The target is an Enterococcus protein containing a PTS EIIA type-2 domain, and the sequence used here may cover only one domain of it. The binding site spans helices, strands and loops, and combines hydrophobic side chains with polar and charged groups. The binder is a 124-residue nanobody.

Target sequence: MAQAKIISIGEMVATTTENILILFGKKATSVLKDYAVIQEFINEEAKIVPGMELKFGDQVYHVEKVGNAVEHNMHELSHVNISFNPIDEDKMISSMIYVKPYVFPKLSEGMMITYEE

Starting nanobody: EVQLVESGGGLVKPGGSLRLSCAASGFTFSIYVMAWFRQAPGKEREFVSAIGQFGTAFYADSVKGRFTISRDNAKNSLYLQMNSLRAEDTAVYYCAATENLAALQKGDKDLDYWGQGTLVTVSS

Here is the predicted structure of the unmutated complex.
């Protein structure tokens, strides 16, 4: 089980209309920070696999599919893109995980993100 | 063969507008992050704007509110509408592509494909 704390929420995160959340670690550039939620892991790095439980505070999601760049991005940058949309098999994105339910989470600074194996 | 071909550059007065286009071929356009970079003489190439696979638009602080990025997946084309142009916007503008948004983290070092550039000159 890996846990990360939300350190900051970029100004542009609330303006998204695509139900896609961009997570980065503290090393994100200033441009990317405006559009991302910055997470800092307090223990081990997350390994994201299909069927895994993902929580934003008490808000529970399940991972349906994991893009093939996600492991590398998470290891190098604490980075993942999360889609809260139905999967379009013809437009699978390598840096994306796809989760259910299809509802964008409530987010706040200090909230814990839990990656449950 | 992958190709990115920019067009629409030219000479314009301060306060004017230009629209850049980038025609793409040789890859599945819709699954790529598309980006604009620019390089002024004697400077490093710098990020201007990007648009994600789902339409999320990213802007450098220096262009926010003045530039608008867009894409047309049916025409495999990327656009940059540049308004309220300033002398400091003078540069060669490059179209670029990557499958991975994280590539933008490293500036211009990890992008998969690049165009040849189109010159924008903002001068009185």
């Amino acid at each position: 089980m890996a846990q990360a704390k939300i350190i900051s929420i970029g100004e542009m995160v609330a303006t998204t209309t695509e139900n896609i959340l961009i997570l980065f670690g503290k090393k994100a550039t200033s441009v990317l920070k405006d559009y991302a939620v910055i997470q800092e892991f307090i223990n081990e790095e997350a390994k994201i696999v299909p069927g895994m439980e993902l929580k934003f505070g008490d808000q529970v999601y399940h991972v349906e599919k994991v893009g093939n760049a996600v492991e590398h991005n998470m290891h190098e940058l604490s980075h993942v893109n999360i889609s809260f949309n139905p999967i379009d098999e013809d437009k699978m994105i390598s840096s994306m995980i796809y989760v259910k339910p299809y509802v964008f989470p409530k987010l706040s600074e200090g909230m814990m993100i839990t990656y449950e194996e | 063969e992958v190709q990115l071909v920019e067009s629409g550059g030219g000479l314009v007065k301060p306060g004017g507008s230009l629209r850049l286009s980038c025609a793409a071929s040789g890859f599945t356009f819709s699954i790529y992050v598309m980006a604009w970079f620019r390089q002024a003489p004697g400077k490093e190439r710098e990020f201007v704007s990007a648009i994600g696979q789902f339409g999320t638009a990213f802007y450098a602080d220096s262009v926010k509110g003045r530039f608008t990025i867009s894409r047309d997946n049916a025409k495999n084309s990327l656009y940059l509408q540049m308004n309220s142009l300033r002398a400091e916007d003078t540069a060669v503008y490059y179209c670029a592509a990557t499958e991975n948004l994280a590539a933008l983290q490293k500036g211009d070092k990890d992008l998969d494909y690049w165009g040849q550039g189109t010159l924008v000159t903002v001068s009185s």

Numbering runs sequentially along each chain, without an antibody numbering scheme. At the outset, the binder's second complementarity-determining loop (CDR2) lies against target residues including Ile20, Ile22, Tyr35 and Ile93. CDR3 reaches target Lys27 to Thr29, Asn73 and Leu77, while the framework meets target Val31 and Asp34. All structures and binding changes are computed, not measured. Each mutant is built from, and compared with, the best design so far, called the template.

## Mutant 1: positions 54, 101 and 102

The combination p.Phe54Tyr + p.Leu101Ser + p.Ala102His is expected to hurt greatly and is discarded. In the template, CDR2 Phe54 rests on target Ile20 and Met96. In CDR3, Leu101 meets target Ile22, and Ala102 only grazes the surface. The mutant cannot be placed reliably on the target, so its contacts are unknown and no single mutation can be blamed.

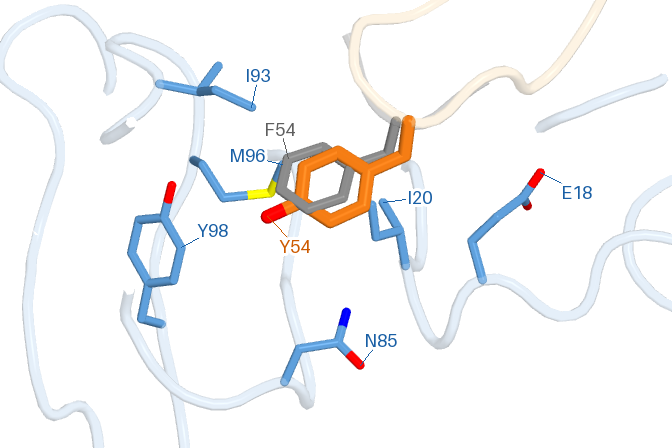
The p.Phe54Tyr site, with the old side chain in gray, the new one in orange, and target residues including Ile20 and Met96 in blue. Throughout, dashed lines are the polar contacts of just the one model drawn; only those that persist from model to model count as bonds in the text.

## Mutant 2: position 105

In CDR3, p.Gln105Ile is expected to hurt, so glutamine stays. Binder Gln105 hydrogen-bonds to the backbone of target Lys27 and Thr29 and lies against Ala28, Leu32 and Leu77. An isoleucine side chain cannot form those bonds, which plausibly explains the loss, although the mutant's placement is uncertain.

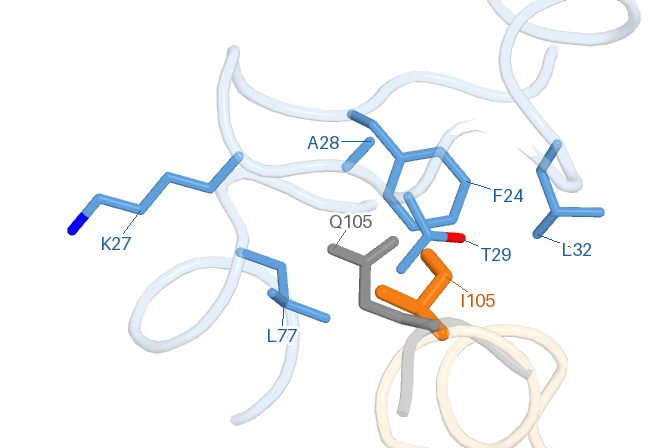
The p.Gln105Ile site beside target Lys27, Ala28 and Thr29.

## Mutant 3: position 54

The CDR2 mutation p.Phe54Val is expected to help and enters the template. Valine keeps the contact with target Ile20 and exchanges Met96 for Glu18. Elsewhere, binder Gln105 gains a hydrogen bond to target Thr29. The nanobody may therefore settle a little differently, but the local contacts alone do not explain the benefit.

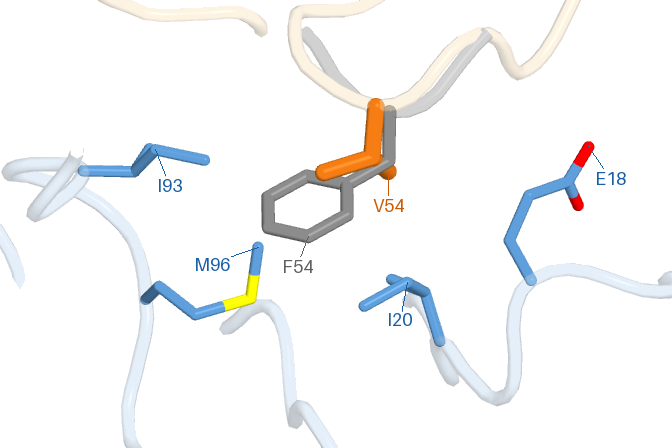
The p.Phe54Val site with target Glu18, Ile20, Ile93 and Met96.

## Mutant 4: position 58

Also in CDR2, p.Phe58Ile is expected to help and is carried forward. Phenylalanine touches target Ile22, Leu32 and Tyr35, whereas isoleucine retains only Tyr35. Binder Leu101 also loses contact with target Leu32, and binder Gln105 gives up its newly gained bond. Since the design improves while shedding contacts, one inference is that a smaller side chain fits more comfortably beside this target helix.

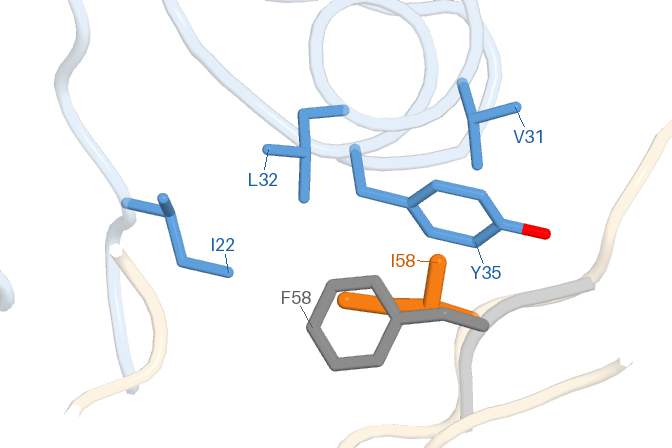
The p.Phe58Ile site with target Ile22, Val31, Leu32 and Tyr35.

## Mutant 5: position 105

On the updated template, p.Gln105Ile is expected to hurt severely and is rejected. Here the binder's glutamine nestles among target Phe24, Ala28, Leu32 and Leu77 while bonding to the backbone of Lys27 and Thr29. The mutant again yields no dependable model of the complex. Hydrophobic surroundings apparently do not make isoleucine a substitute for an amide with hydrogen-bonding partners.

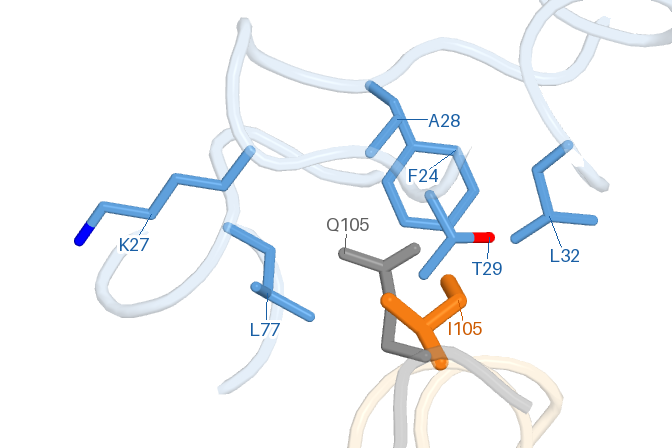
The p.Gln105Ile site among target Phe24, Lys27, Thr29 and Leu77.

## Mutant 6: positions 56, 103 and 111

Together, p.Thr56Arg + p.Ala103Ser + p.Leu111Phe are expected to help, and all three join the template. In CDR2, Thr56 hydrogen-bonds to target Glu18. The longer arginine instead bonds to target Thr15 and the backbone of Met12, while lying against Glu18 and Tyr35. CDR3 positions 103 and 111 make no lasting target contact before or after, although binder Leu101 now meets target His79 and binder Leu104 meets target Leu32. Arginine's reach and hydrogen-bond donors offer an explanation, but this mutant cannot separate the three contributions.

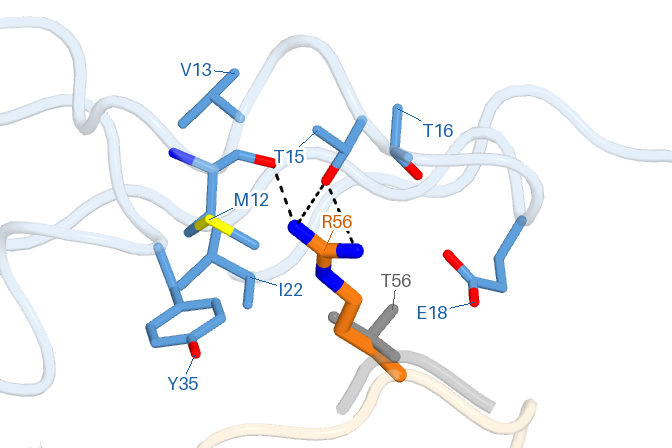
The p.Thr56Arg site with target Met12, Thr15, Glu18 and Tyr35.

## Mutant 7: position 54

Little change is expected from p.Val54Tyr, and the template keeps valine. Tyrosine preserves the contacts with target Glu18 and Ile20 and adds Lys91 and Ile93. Binder Ile31 also reaches target Ile93, and the backbone of binder Gln53 bonds to target Lys91. This broader interface brings no predicted advantage. Because an aromatic ring is tolerated here, size alone is unlikely to explain valine's earlier advantage over phenylalanine.

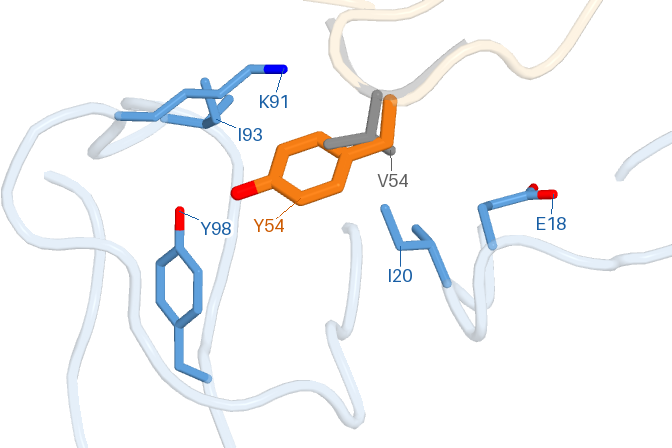
The p.Val54Tyr site with target Glu18, Ile20, Lys91 and Ile93.

## Mutant 8: position 59

The CDR2 mutation p.Tyr59Ala is expected to be neutral and is not adopted. Binder residue 59 hydrogen-bonds to target Tyr35 through its own backbone, and alanine does the same. The binder's ring thus appears to add little to the interface.

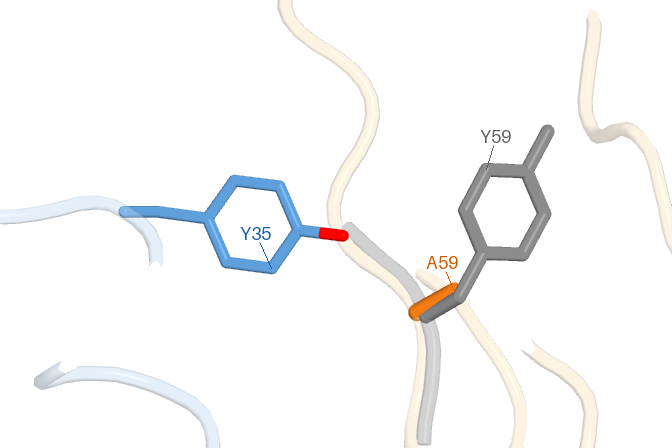
The p.Tyr59Ala site beside target Tyr35.

## Mutant 9: position 106

In CDR3, p.Lys106Phe is expected neither to help nor to hurt, leaving the template unchanged. Lysine forms a salt bridge with target Glu76 and leans on Leu77, while phenylalanine keeps only the latter contact. Binder Leu101 also parts from target His79, and binder Gln105 from target Phe24. The salt bridge may be worth little, or hydrophobic contact from the ring may offset its loss.

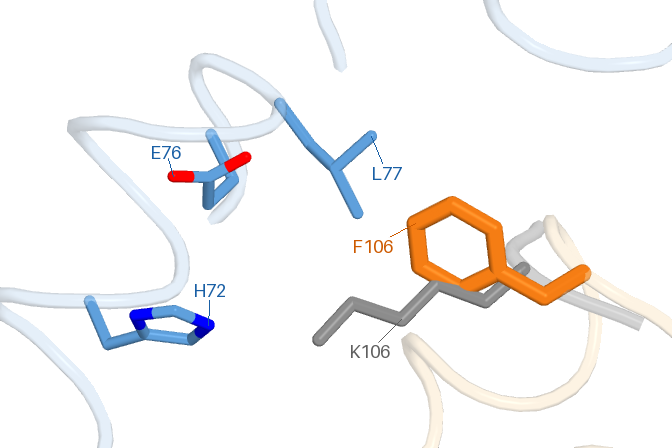
The p.Lys106Phe site with target His72, Glu76 and Leu77.

## Mutant 10: position 56

The mutation p.Arg56Ser is expected to hurt, so arginine is retained. Serine only brushes target Glu18, losing the bonds to Met12 and Thr15 and the contact with Tyr35. It is probably too short to span these partners. This single mutation supports a contribution from binder Arg56, although it leaves open what Ser103 and Phe111 add.

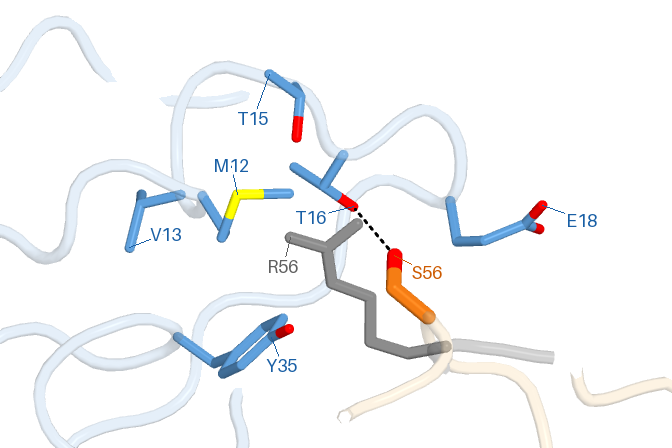
The p.Arg56Ser site with target Met12, Thr15, Glu18 and Tyr35.

## Mutant 11: position 58

With p.Ile58Trp, the change is expected to hurt greatly, and isoleucine stays. Tryptophan extends from target Tyr35 to Ile22, Val31 and Leu32, but its neighbours lose hydrogen bonds. Binder Arg56 trades its bonds with target Met12 and Thr15 for one with Thr16, and the backbone of binder Tyr59 releases target Tyr35. The bulky ring probably displaces CDR2, consistent with the earlier preference for isoleucine over phenylalanine.

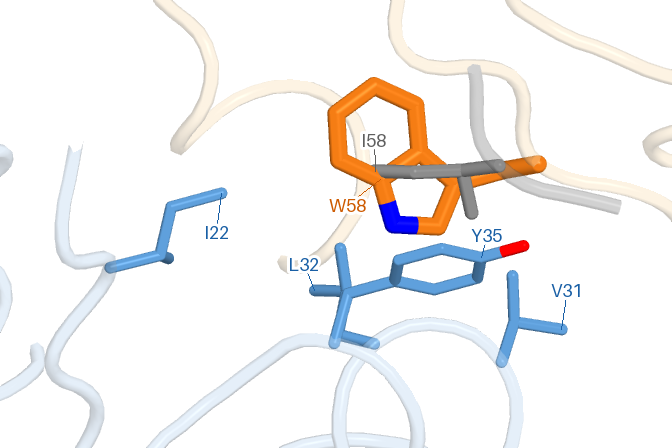
The p.Ile58Trp site with target Ile22, Val31, Leu32 and Tyr35.

## Mutant 12: position 59

No appreciable effect is expected from p.Tyr59Asp, so the template keeps tyrosine. The backbone bond to target Tyr35 persists, although binder Ile31 loses contact with target Lys91. Aromatic, small and acidic residues all fare alike here, suggesting that the main chain does the work.

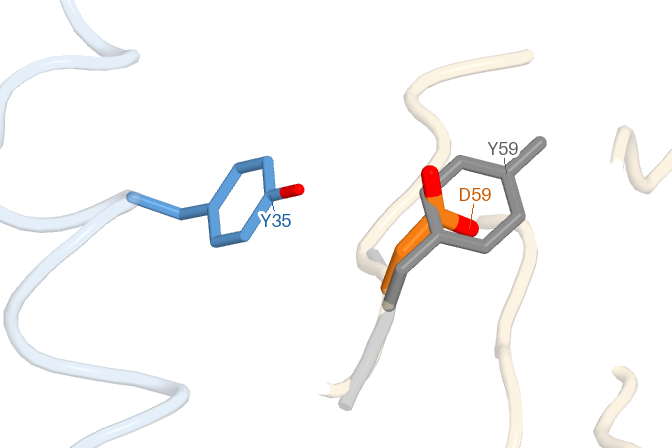
The p.Tyr59Asp site beside target Tyr35.

## Mutant 13: position 105

The mutation p.Gln105Thr is expected to hurt badly and is set aside. Glutamine bonds to the backbone of target Lys27 and Thr29 and sits against Phe24, Ala28 and Leu77, whereas threonine merely skims these residues. Binder Ile31 and Leu101 also lose their respective contacts with target Lys91 and His79. Polarity alone seems insufficient. Threonine and isoleucine are both shorter than glutamine and branch near the backbone, so the site probably needs both reach and hydrogen bonding.

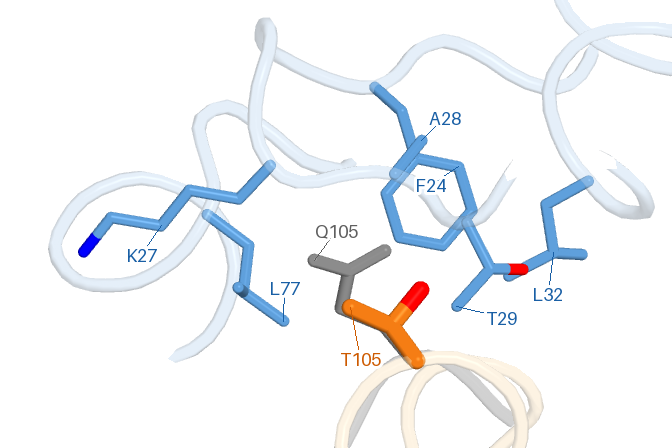
The p.Gln105Thr site with target Phe24, Lys27, Ala28, Thr29 and Leu77.

## Mutant 14: position 100

Predicted binding is essentially unchanged by p.Asn100Ser in CDR3, and asparagine remains. Both side chains hydrogen-bond to target Asn73, which may explain why either serves. Binder Leu101 loses contact with target His79, and binder Gln105 with target Phe24, without evident cost.

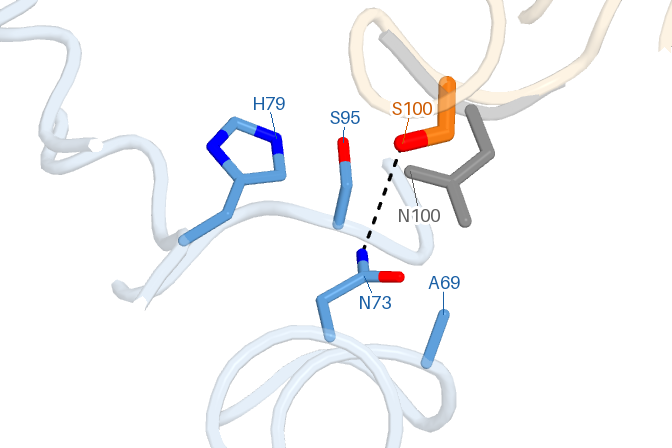
The p.Asn100Ser site with target Ala69, Asn73, His79 and Ser95.

## Mutant 15: positions 53, 56 and 100

The combination p.Gln53Trp + p.Arg56Ser + p.Asn100Ser is expected to hurt severely and is not kept. In CDR2, Trp53 adds target Asn81 and Met96 to glutamine's contact with Ile93. However, binder Ser56 lacks arginine's hydrogen bonds, and binder Ser100 now fails to bond to target Asn73. The contacts of binder Leu101 with target His79 and binder Gln105 with target Phe24 also disappear. Losing arginine probably contributes, since that is unfavorable alone, but the effect of tryptophan is not isolated.

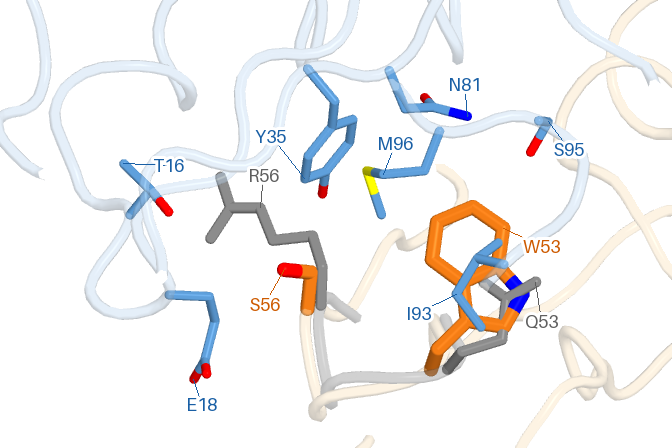
The p.Arg56Ser and p.Gln53Trp sites with target Glu18, Tyr35, Asn81, Ile93 and Met96.

## The resulting design and the target's preferences

The best design is mutant 6, which carries p.Phe54Val + p.Thr56Arg + p.Phe58Ile + p.Ala103Ser + p.Leu111Phe. It is predicted to bind far better than the starting nanobody, and its interface is modelled with confidence.

Final nanobody: EVQLVESGGGLVKPGGSLRLSCAASGFTFSIYVMAWFRQAPGKEREFVSAIGQVGRAIYADSVKGRFTISRDNAKNSLYLQMNSLRAEDTAVYYCAATENLASLQKGDKDFDYWGQGTLVTVSS

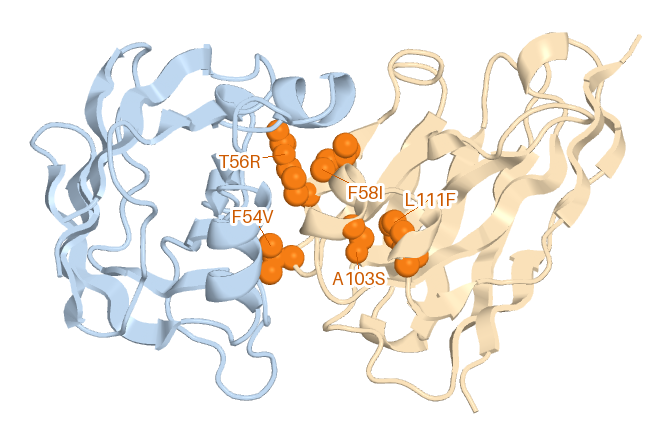
The final complex, with the target in pale blue, the binder in pale orange, and side chains that differ from the start as orange spheres.

The predictions favor a binder anchored by two long polar side chains that reach the target's backbone: Gln105 at the loop from target Lys27 to Thr29, and Arg56 near target Met12 and Thr15. They also favor a moderately sized aliphatic residue, isoleucine, at binder position 58 against target Tyr35. At binder position 54, valine is preferred to phenylalanine, and tyrosine does about as well as valine.

Other binder positions are more permissive. Position 59 accepts varied side chains while its backbone bond persists, position 100 accepts asparagine or serine bonded to target Asn73, and position 106 tolerates phenylalanine in place of its salt bridge. The changes to avoid are short or branched replacements for Gln105, shortening Arg56 to serine, and large aromatic rings at position 58. On this target, the predictions favor preserving well-placed hydrogen bonds over adding hydrophobic contact.